# Fitting a minibinder to the ribonuclease VapC

How does a small protein hold on to a surface that is largely content in water? The site on our target, the ribonuclease VapC from a Chloroflexia bacterium, spanned helices and loops rich in acidic, basic and polar side chains. Covering such groups costs hydration, which a binder must repay through pairing and fit.

Target sequence: MRYVLDTSVVSELRLDNPNQNVWQWSTNVAEESVSISVVTIAEIRSGIVRLPAGKRRQALELWLDRDVRERFRGRILGIDEVVADVCGQLLGQRHVTPAVRRIMDFWIAAIAKHHGLTLVTKNVRDFQDLDVPIINPWTEEATS

Starting binder, 79 residues: MSAEEIAEEVTEEVKKAMEELGKKLGFTKMKFKPYAQKEEDDDYVTLRLLFRVFYEDDKGKRAPVLLFAVVRMPRRRRR

Folding the sequences together gives this model.
């Protein structure tokens, strides 16, 4: 296992015609090397529950509960006591700007750090102060 | 037949079927990414197969396909 995807990547790969660079990255990466976190489950569910009842909401629920869960079975990374300690270490760093809206960012970064993984995201600025390896497949800027 | 042999046979047949389907639908490129996960308990060997199929046509249209198969095999003991 080498990578943890944030929500931006998982959402992009659901689209009918995803960004070319994201598509190419996804088609080339080994399936066993890619994980998601429970943070992504929470963020996707949050977005779904904000939608009005209807066909679109039902389709996204099925996609989350079937497609995402089945694809990443055994590769959905959780939060335990050790991850929580790493999250606290990130929150306590003097150069880090803590804010309530960033809680999910701290948790996914802690998961990535604990497992020694590279965080794959469109939103590099959200994580740039958290000292975690980042790849942005939209721009292919990898820290290797 | 072992779980590994079943996974290989199913994977090969699925790959062939998806190649033919892609051609019928007008796609000119296919990438096929199989993944298998084996789990065992006292009663069963469970084989979870995942196939990510990536189609493209000459105009850059893309169609991802995700297939699942679950094979559950009772554990047998000779008596």
């Amino acid at each position: 296992m080498r990578y943890v995807l944030d929500t931006s990547v998982v959402s992009e790969l659901r689209l009918d015609n995803p960004n070319q660079n994201v598509w190419q990255w996804s088609t080339n990466v080994a399936e066993e090397s890619v994980s998601i976190s429970v943070v992504t489950i929470a963020e996707i569910r949050s977005g779904i529950v904000r939608l009005p009842a209807g066909k679109r909401r039902q389709a996204l629920e099925l996609w989350l509960d079937r497609d995402v869960r089945e694809r990443f079975r055994g590769r959905i990374l959780g939060i335990d006591e050790v991850v929580a300690d790493v999250c606290g270490q990130l929150l306590g760093q003097r150069h880090v700007t803590p804010a309530v809206r960033r809680i999910m960012d701290f948790w996914i970064a802690a998961i990535a750090k604990h497992h020694g993984l590279t965080l794959v995201t469109k939103n590099v600025r959200d994580f740039q102060d958290l000292d975690v390896p980042i790849i942005n497949p939209w721009t292919e800027e990898a820290t290797s | 037949m072992s779980a590994e042999e079943i996974a290989e046979e199913v994977t090969e047949e699925v790959k062939k079927a998806m190649e033919e389907l892609g051609k019928k639908l007008g796609f000119t490129k296919m990438k096929f990414k199989p993944y298998a996960q084996k789990e065992e308990d006292d009663d069963y060997v469970t084989l979870r197969l995942l196939f990510r199929v990536f189609y493209e046509d000459d105009k850059g249209k893309r169609a991802p396909v995700l297939l699942f198969a679950v094979v559950r095999m009772p554990r047998r003991r000779r008596r």

All structures here were modeled, and every verdict on binding was a prediction from the modeled interface, never a measurement. The starting binder had no reliable placement on the target. A script chose the mutations, building each variant on the running best.

## 1. E13A and L50T

The binder mutations E13A and L50T were computed to be highly favorable, and became the running best. The binder now settled into a pose. A13, in its first helix, had no lasting target contact, while T50, on its second strand, only grazed the target's E70 and R71. Threonine may have suited those charged neighbors better than leucine, but such sparse contacts explained little, and neither mutation was tried alone.

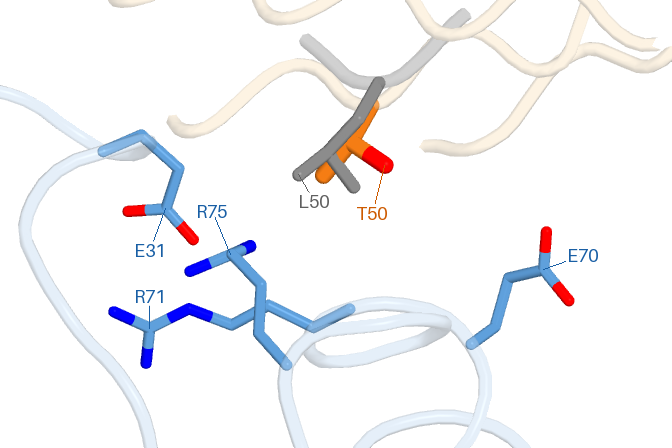
L50T near target residues E31, E70, R71 and R75, with the old side chain gray, the new one orange and the target blue. In every panel, a dashed line is a polar contact in that particular model; the description keeps to bonds found in a majority of the models.

## 2. L66F

L66F was predicted to be advantageous and was carried forward. On the binder's third strand, leucine had rested against the target's D67 only, whereas phenylalanine also covered E70 and R71. The binder's F68 traded D67 and R71 for the target's R66. Charged side chains have nonpolar stems, and a broad ring probably covered these better.

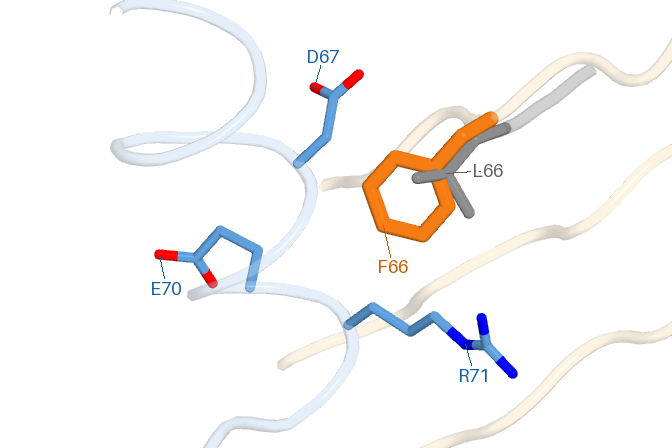
L66F with target residues D67, E70 and R71.

## 3. K31R, K61R and F66Y

Together, K31R, K61R and F66Y were computed to be strongly unfavorable. R31, on the first strand, added hydrogen bonds to the target's T27 and N28, and Y66 formed one to R71. But Y66 no longer lay against D67 and E70, and R61, on the third strand, lost the lysine's salt bridge to the target's D16. The binder's K33 also loosened its hold on S26 and T27. The new hydrogen bonds apparently could not repay these losses.

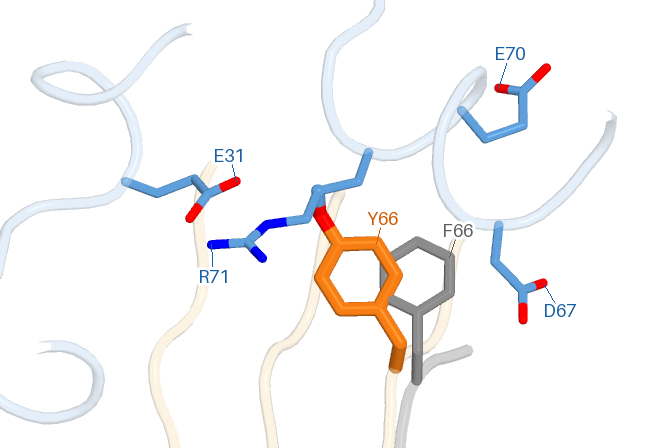
F66Y with target residues E31, D67, E70 and R71.

## 4. K31Y, R48E and A63G

The prediction for K31Y, R48E and A63G was severely damaging. No dependable pose remained. K31 had leaned on the target's T27, and A63 had brushed W23. R48, on the second strand, had formed a salt bridge with the target's E70, so reversing its charge plausibly introduced repulsion, though the other mutations could have contributed.

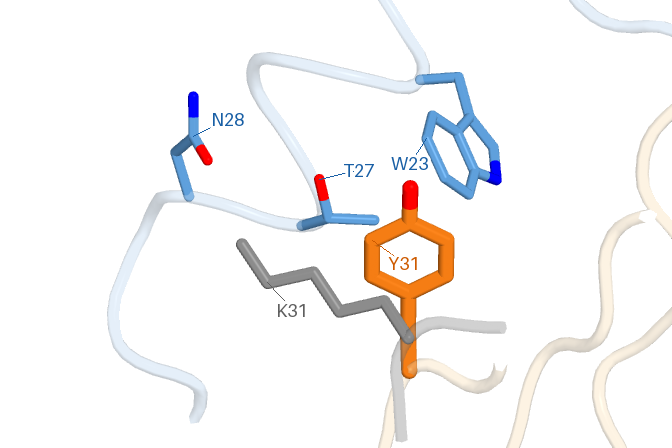
K31Y with target residues W23, T27 and N28.

## 5. R52I, R62Y and P64L

R52I, R62Y and P64L were predicted to be very damaging as a set. The model could no longer place the binder with confidence. R52, on the second strand, had hydrogen-bonded to the target's S26 and paired with E31. R62, on the third, had hydrogen-bonded to N17 and P18 and lain against Q20 and W23, while P64 touched P18 and W23. Neither isoleucine nor tyrosine could reproduce an arginine's charge and polar reach, a likely source of the loss.

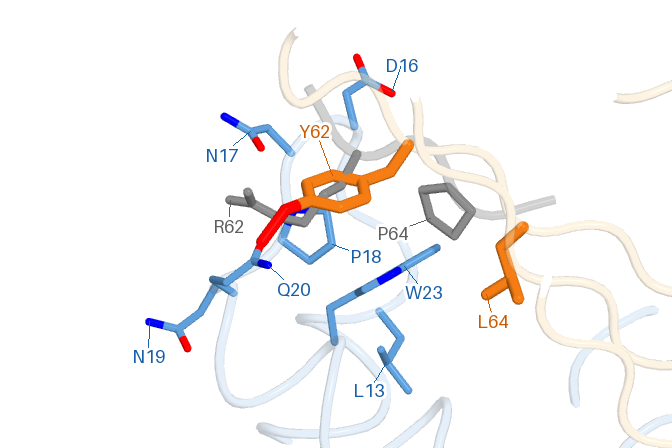
R62Y and P64L with target residues L13, D16, N17, P18, N19, Q20 and W23.

## 6. K38R

K38R was predicted to be tolerated, with no real gain, so the running best stood. Neither residue at this first-strand position kept in touch with the target, and the charge was unchanged.

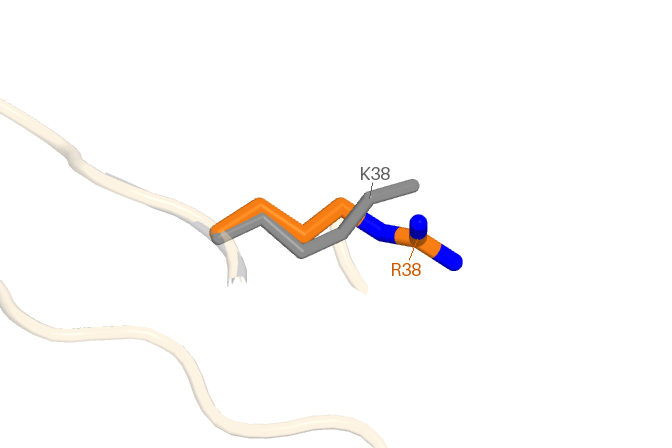
K38R, with no target residue near enough to be drawn.

## 7. P64S, F66Y and F68L

Combining P64S, F66Y and F68L was computed to be highly unfavorable. The pose became uncertain. These third-strand residues had covered the target's P18 and W23 at one end, and R66, D67, E70 and R71 at the other. Serine and leucine offered less nonpolar surface and tyrosine added a hydroxyl, which together may have undermined that packing.

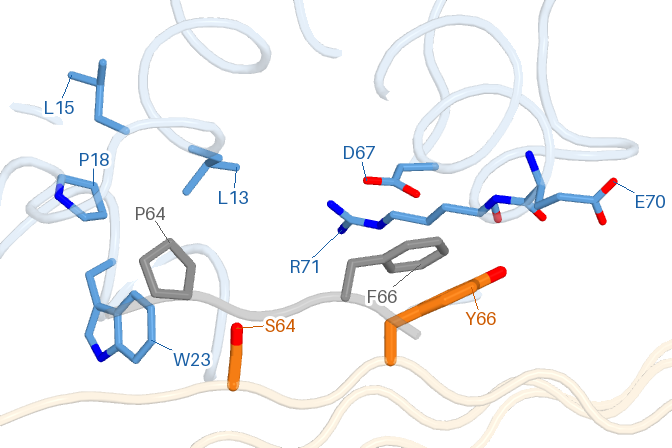
F66Y and P64S with target residues L13, L15, P18, W23, D67, E70 and R71.

## 8. K31A and F66L

K31A with F66L was computed to be unfavorable. A31 still touched the target's T27, although the binder's K33 lost its bond to the S26 backbone. L66 reached only D67, and F68 returned to its earlier partners. This mirrored variant 2, suggesting that losing the ring explained at least part of the decline.

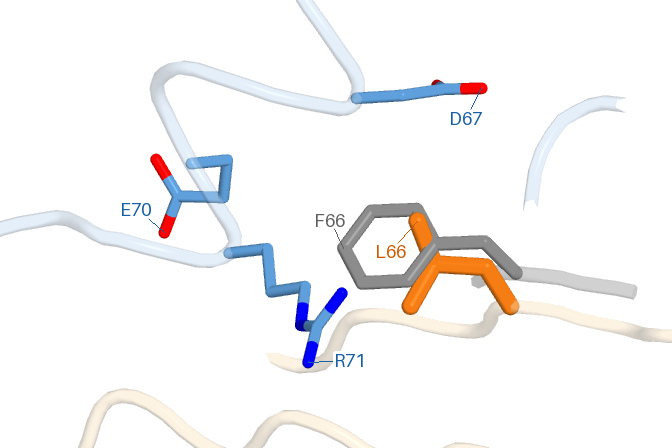
F66L with target residues D67, E70 and R71.

## 9. Q37R

For Q37R the computed result was neutral, and the mutation was not kept. On the first strand, arginine preserved glutamine's hydrogen bond to the backbone of the target's R73. It also packed against that residue, but brought positive charges together, and the effects may have canceled.

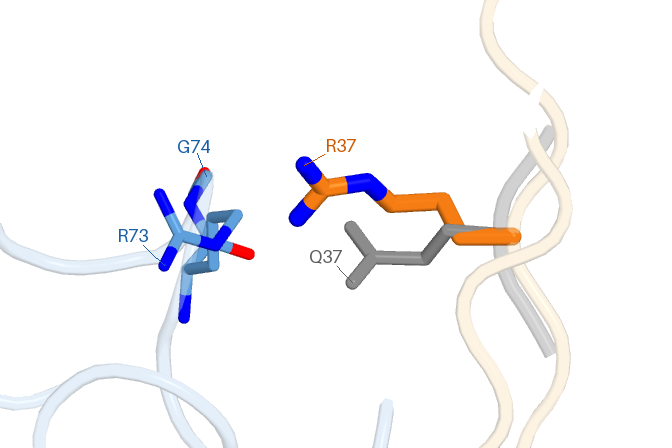
Q37R with target residues R73 and G74.

## 10. K33R

On its own, K33R was predicted to be damaging. The first-strand lysine had hydrogen-bonded to the backbone of the target's S26, T27 and V29. Arginine kept only the T27 bond, and the binder's F54 lost touch with S26. A compact ammonium group probably fitted among those carbonyls better than a flat guanidinium.

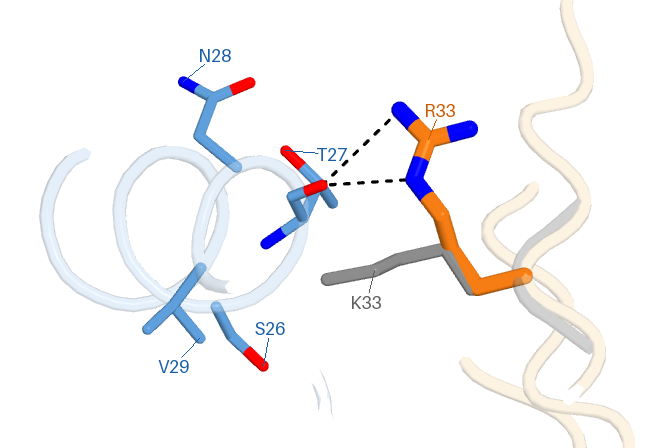
K33R with target residues S26, T27, N28 and V29.

## 11. R48E and F68H

R48E paired with F68H was computed to be very unfavorable. Again there was no trustworthy pose. The salt bridge from R48 to the target's E70 was gone, and a more polar ring replaced the phenylalanine that had covered R66 and E70. The result echoed variant 4, although R48E had company both times.

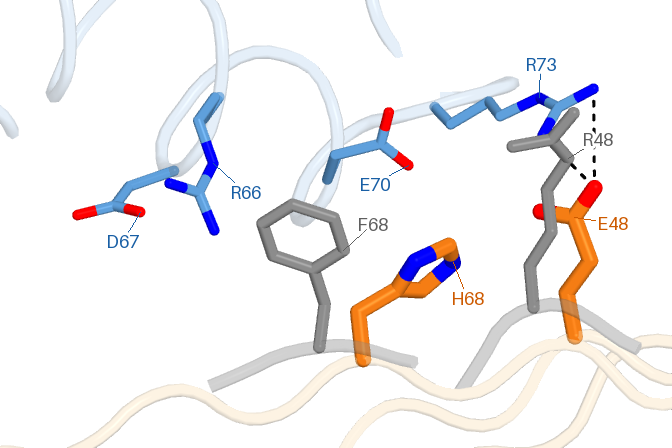
R48E and F68H with target residues R66, D67, E70 and R73.

## 12. F54I

The single mutation F54I was predicted to be severely damaging. F54, on the second strand, had lain across the target's W23, S26 and T27, and with isoleucine the binder found no convincing placement. Both residues are hydrophobic, so the ring's size and flat shape probably mattered.

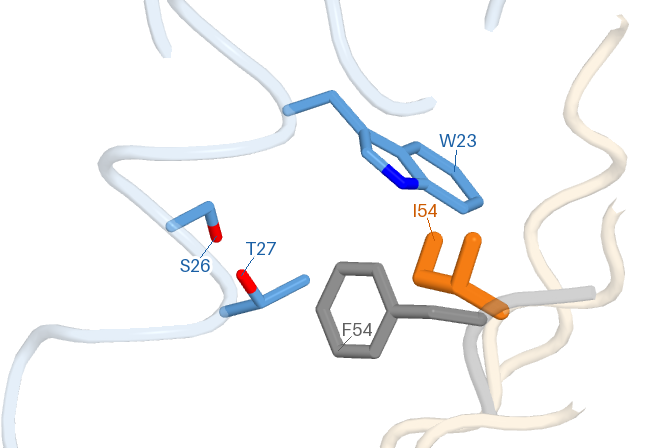
F54I, overlaid on the earlier design's pose, with target residues W23, S26 and T27.

## 13. K33R, A63K and P64L

K33R, A63K and P64L were together predicted to be advantageous, giving a new running best. On the third strand, K63 made a salt bridge with the target's D16, where alanine had merely skimmed W23. L64 kept proline's contact with W23 but left P18, and the binder's R52 gained contacts with the S26 backbone and E31. R33 again bonded only to T27. Since K33R alone had hurt, the gain probably came from K63, L64 or both.

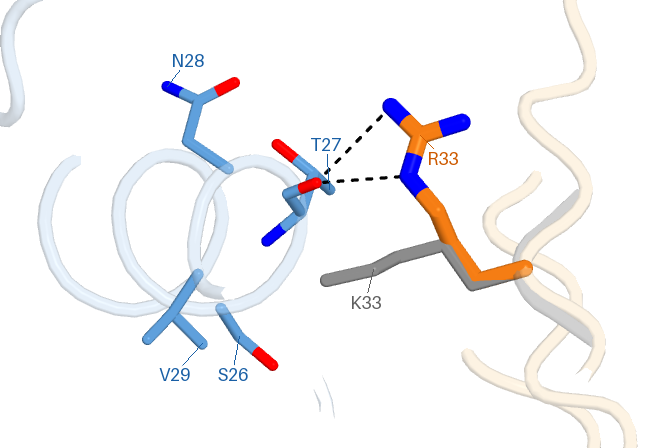
K33R with target residues S26, T27, N28 and V29.

## 14. Q37R, K38R and R77G

Q37R, K38R and R77G were predicted to be tolerated, leaving the running best in place. R37 gave up the hydrogen bond to the target's R73 backbone and only brushed R73 and G74, so that bond seemed dispensable. Position 38 and loop position 77 had no persistent target contact before or after.

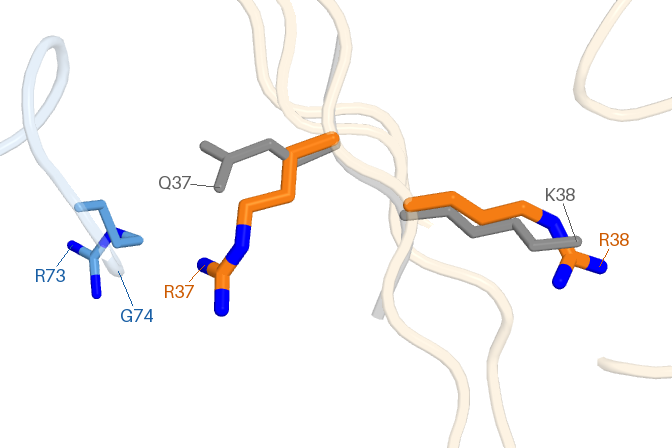
Q37R and K38R with target residues R73 and G74.

## 15. F54L, Y55R and F66Q

The computed effect of F54L, Y55R and F66Q was strongly unfavorable. L54 still met the target's W23 and T27 but missed S26. Q66 lost E70 and scarcely reached D67 and R71, with the binder's F68 moving onto that pair. Position 55 only grazed W23 either way, so the missing phenylalanines were the likelier cause.

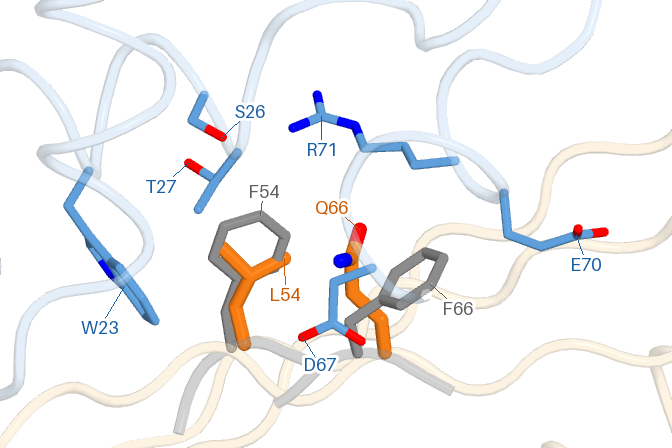
F54L and F66Q with target residues W23, S26, T27, D67, E70 and R71.

## 16. F54Y, D57S and K63A

F54Y, D57S and K63A were predicted to be highly damaging. The binder lost its well-defined pose. D57 had made no regular target contact, but K63A removed the salt bridge to the target's D16, and F54Y added a hydroxyl to the ring that had covered W23, S26 and T27. Either could have been responsible.

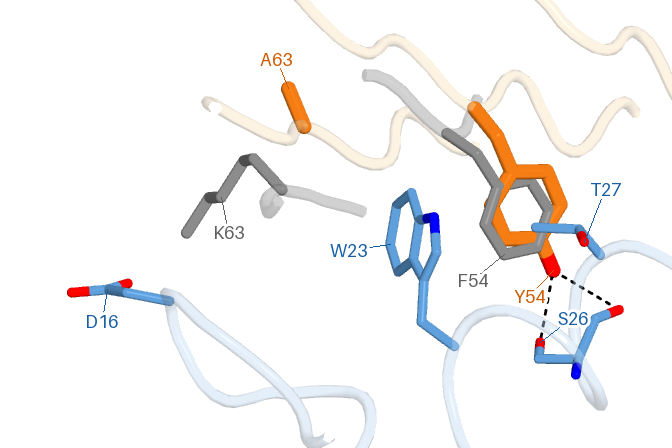
F54Y and K63A with target residues D16, W23, S26 and T27.

## What this target wanted

The best design was variant 13, carrying E13A, K33R, L50T, A63K, P64L and L66F. It had a confidently modeled interface and was predicted to bind far better than the start.

Final sequence: MSAEEIAEEVTEAVKKAMEELGKKLGFTKMKFRPYAQKEEDDDYVTLRLTFRVFYEDDKGKRKLVFLFAVVRMPRRRRR

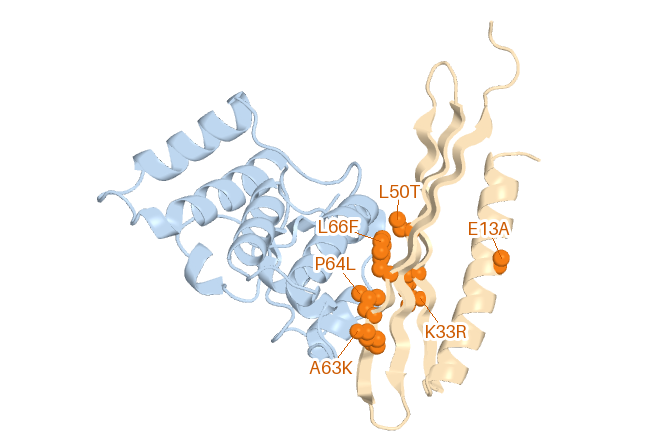
The final complex, with the target pale blue, the binder pale orange and side chains that differ from the start as orange spheres.

The predictions favored a face of strands with phenylalanines set among positive charges. The firmest evidence was for the binder's F54, over the target's W23, S26 and T27, and F66, over D67, E70 and R71. F68 and L64 extended that packing to the target's R66 and W23.

Around them, the binder's R48, R52 and K63 paired with the target's E70, E31 and D16, while R62 gripped the loop at N17 and P18. Their support came from contacts and combined mutations. At position 33, lysine beat arginine in the direct comparison, even though the best design carried arginine. A13 and T50 were worth keeping as a pair, and positions 37, 38 and 77 accepted the changes tried.

The predictions argued against smaller or more polar replacements for the phenylalanines, an acid facing the target's E70, and sacrificing packing or salt bridges for extra hydrogen bonds.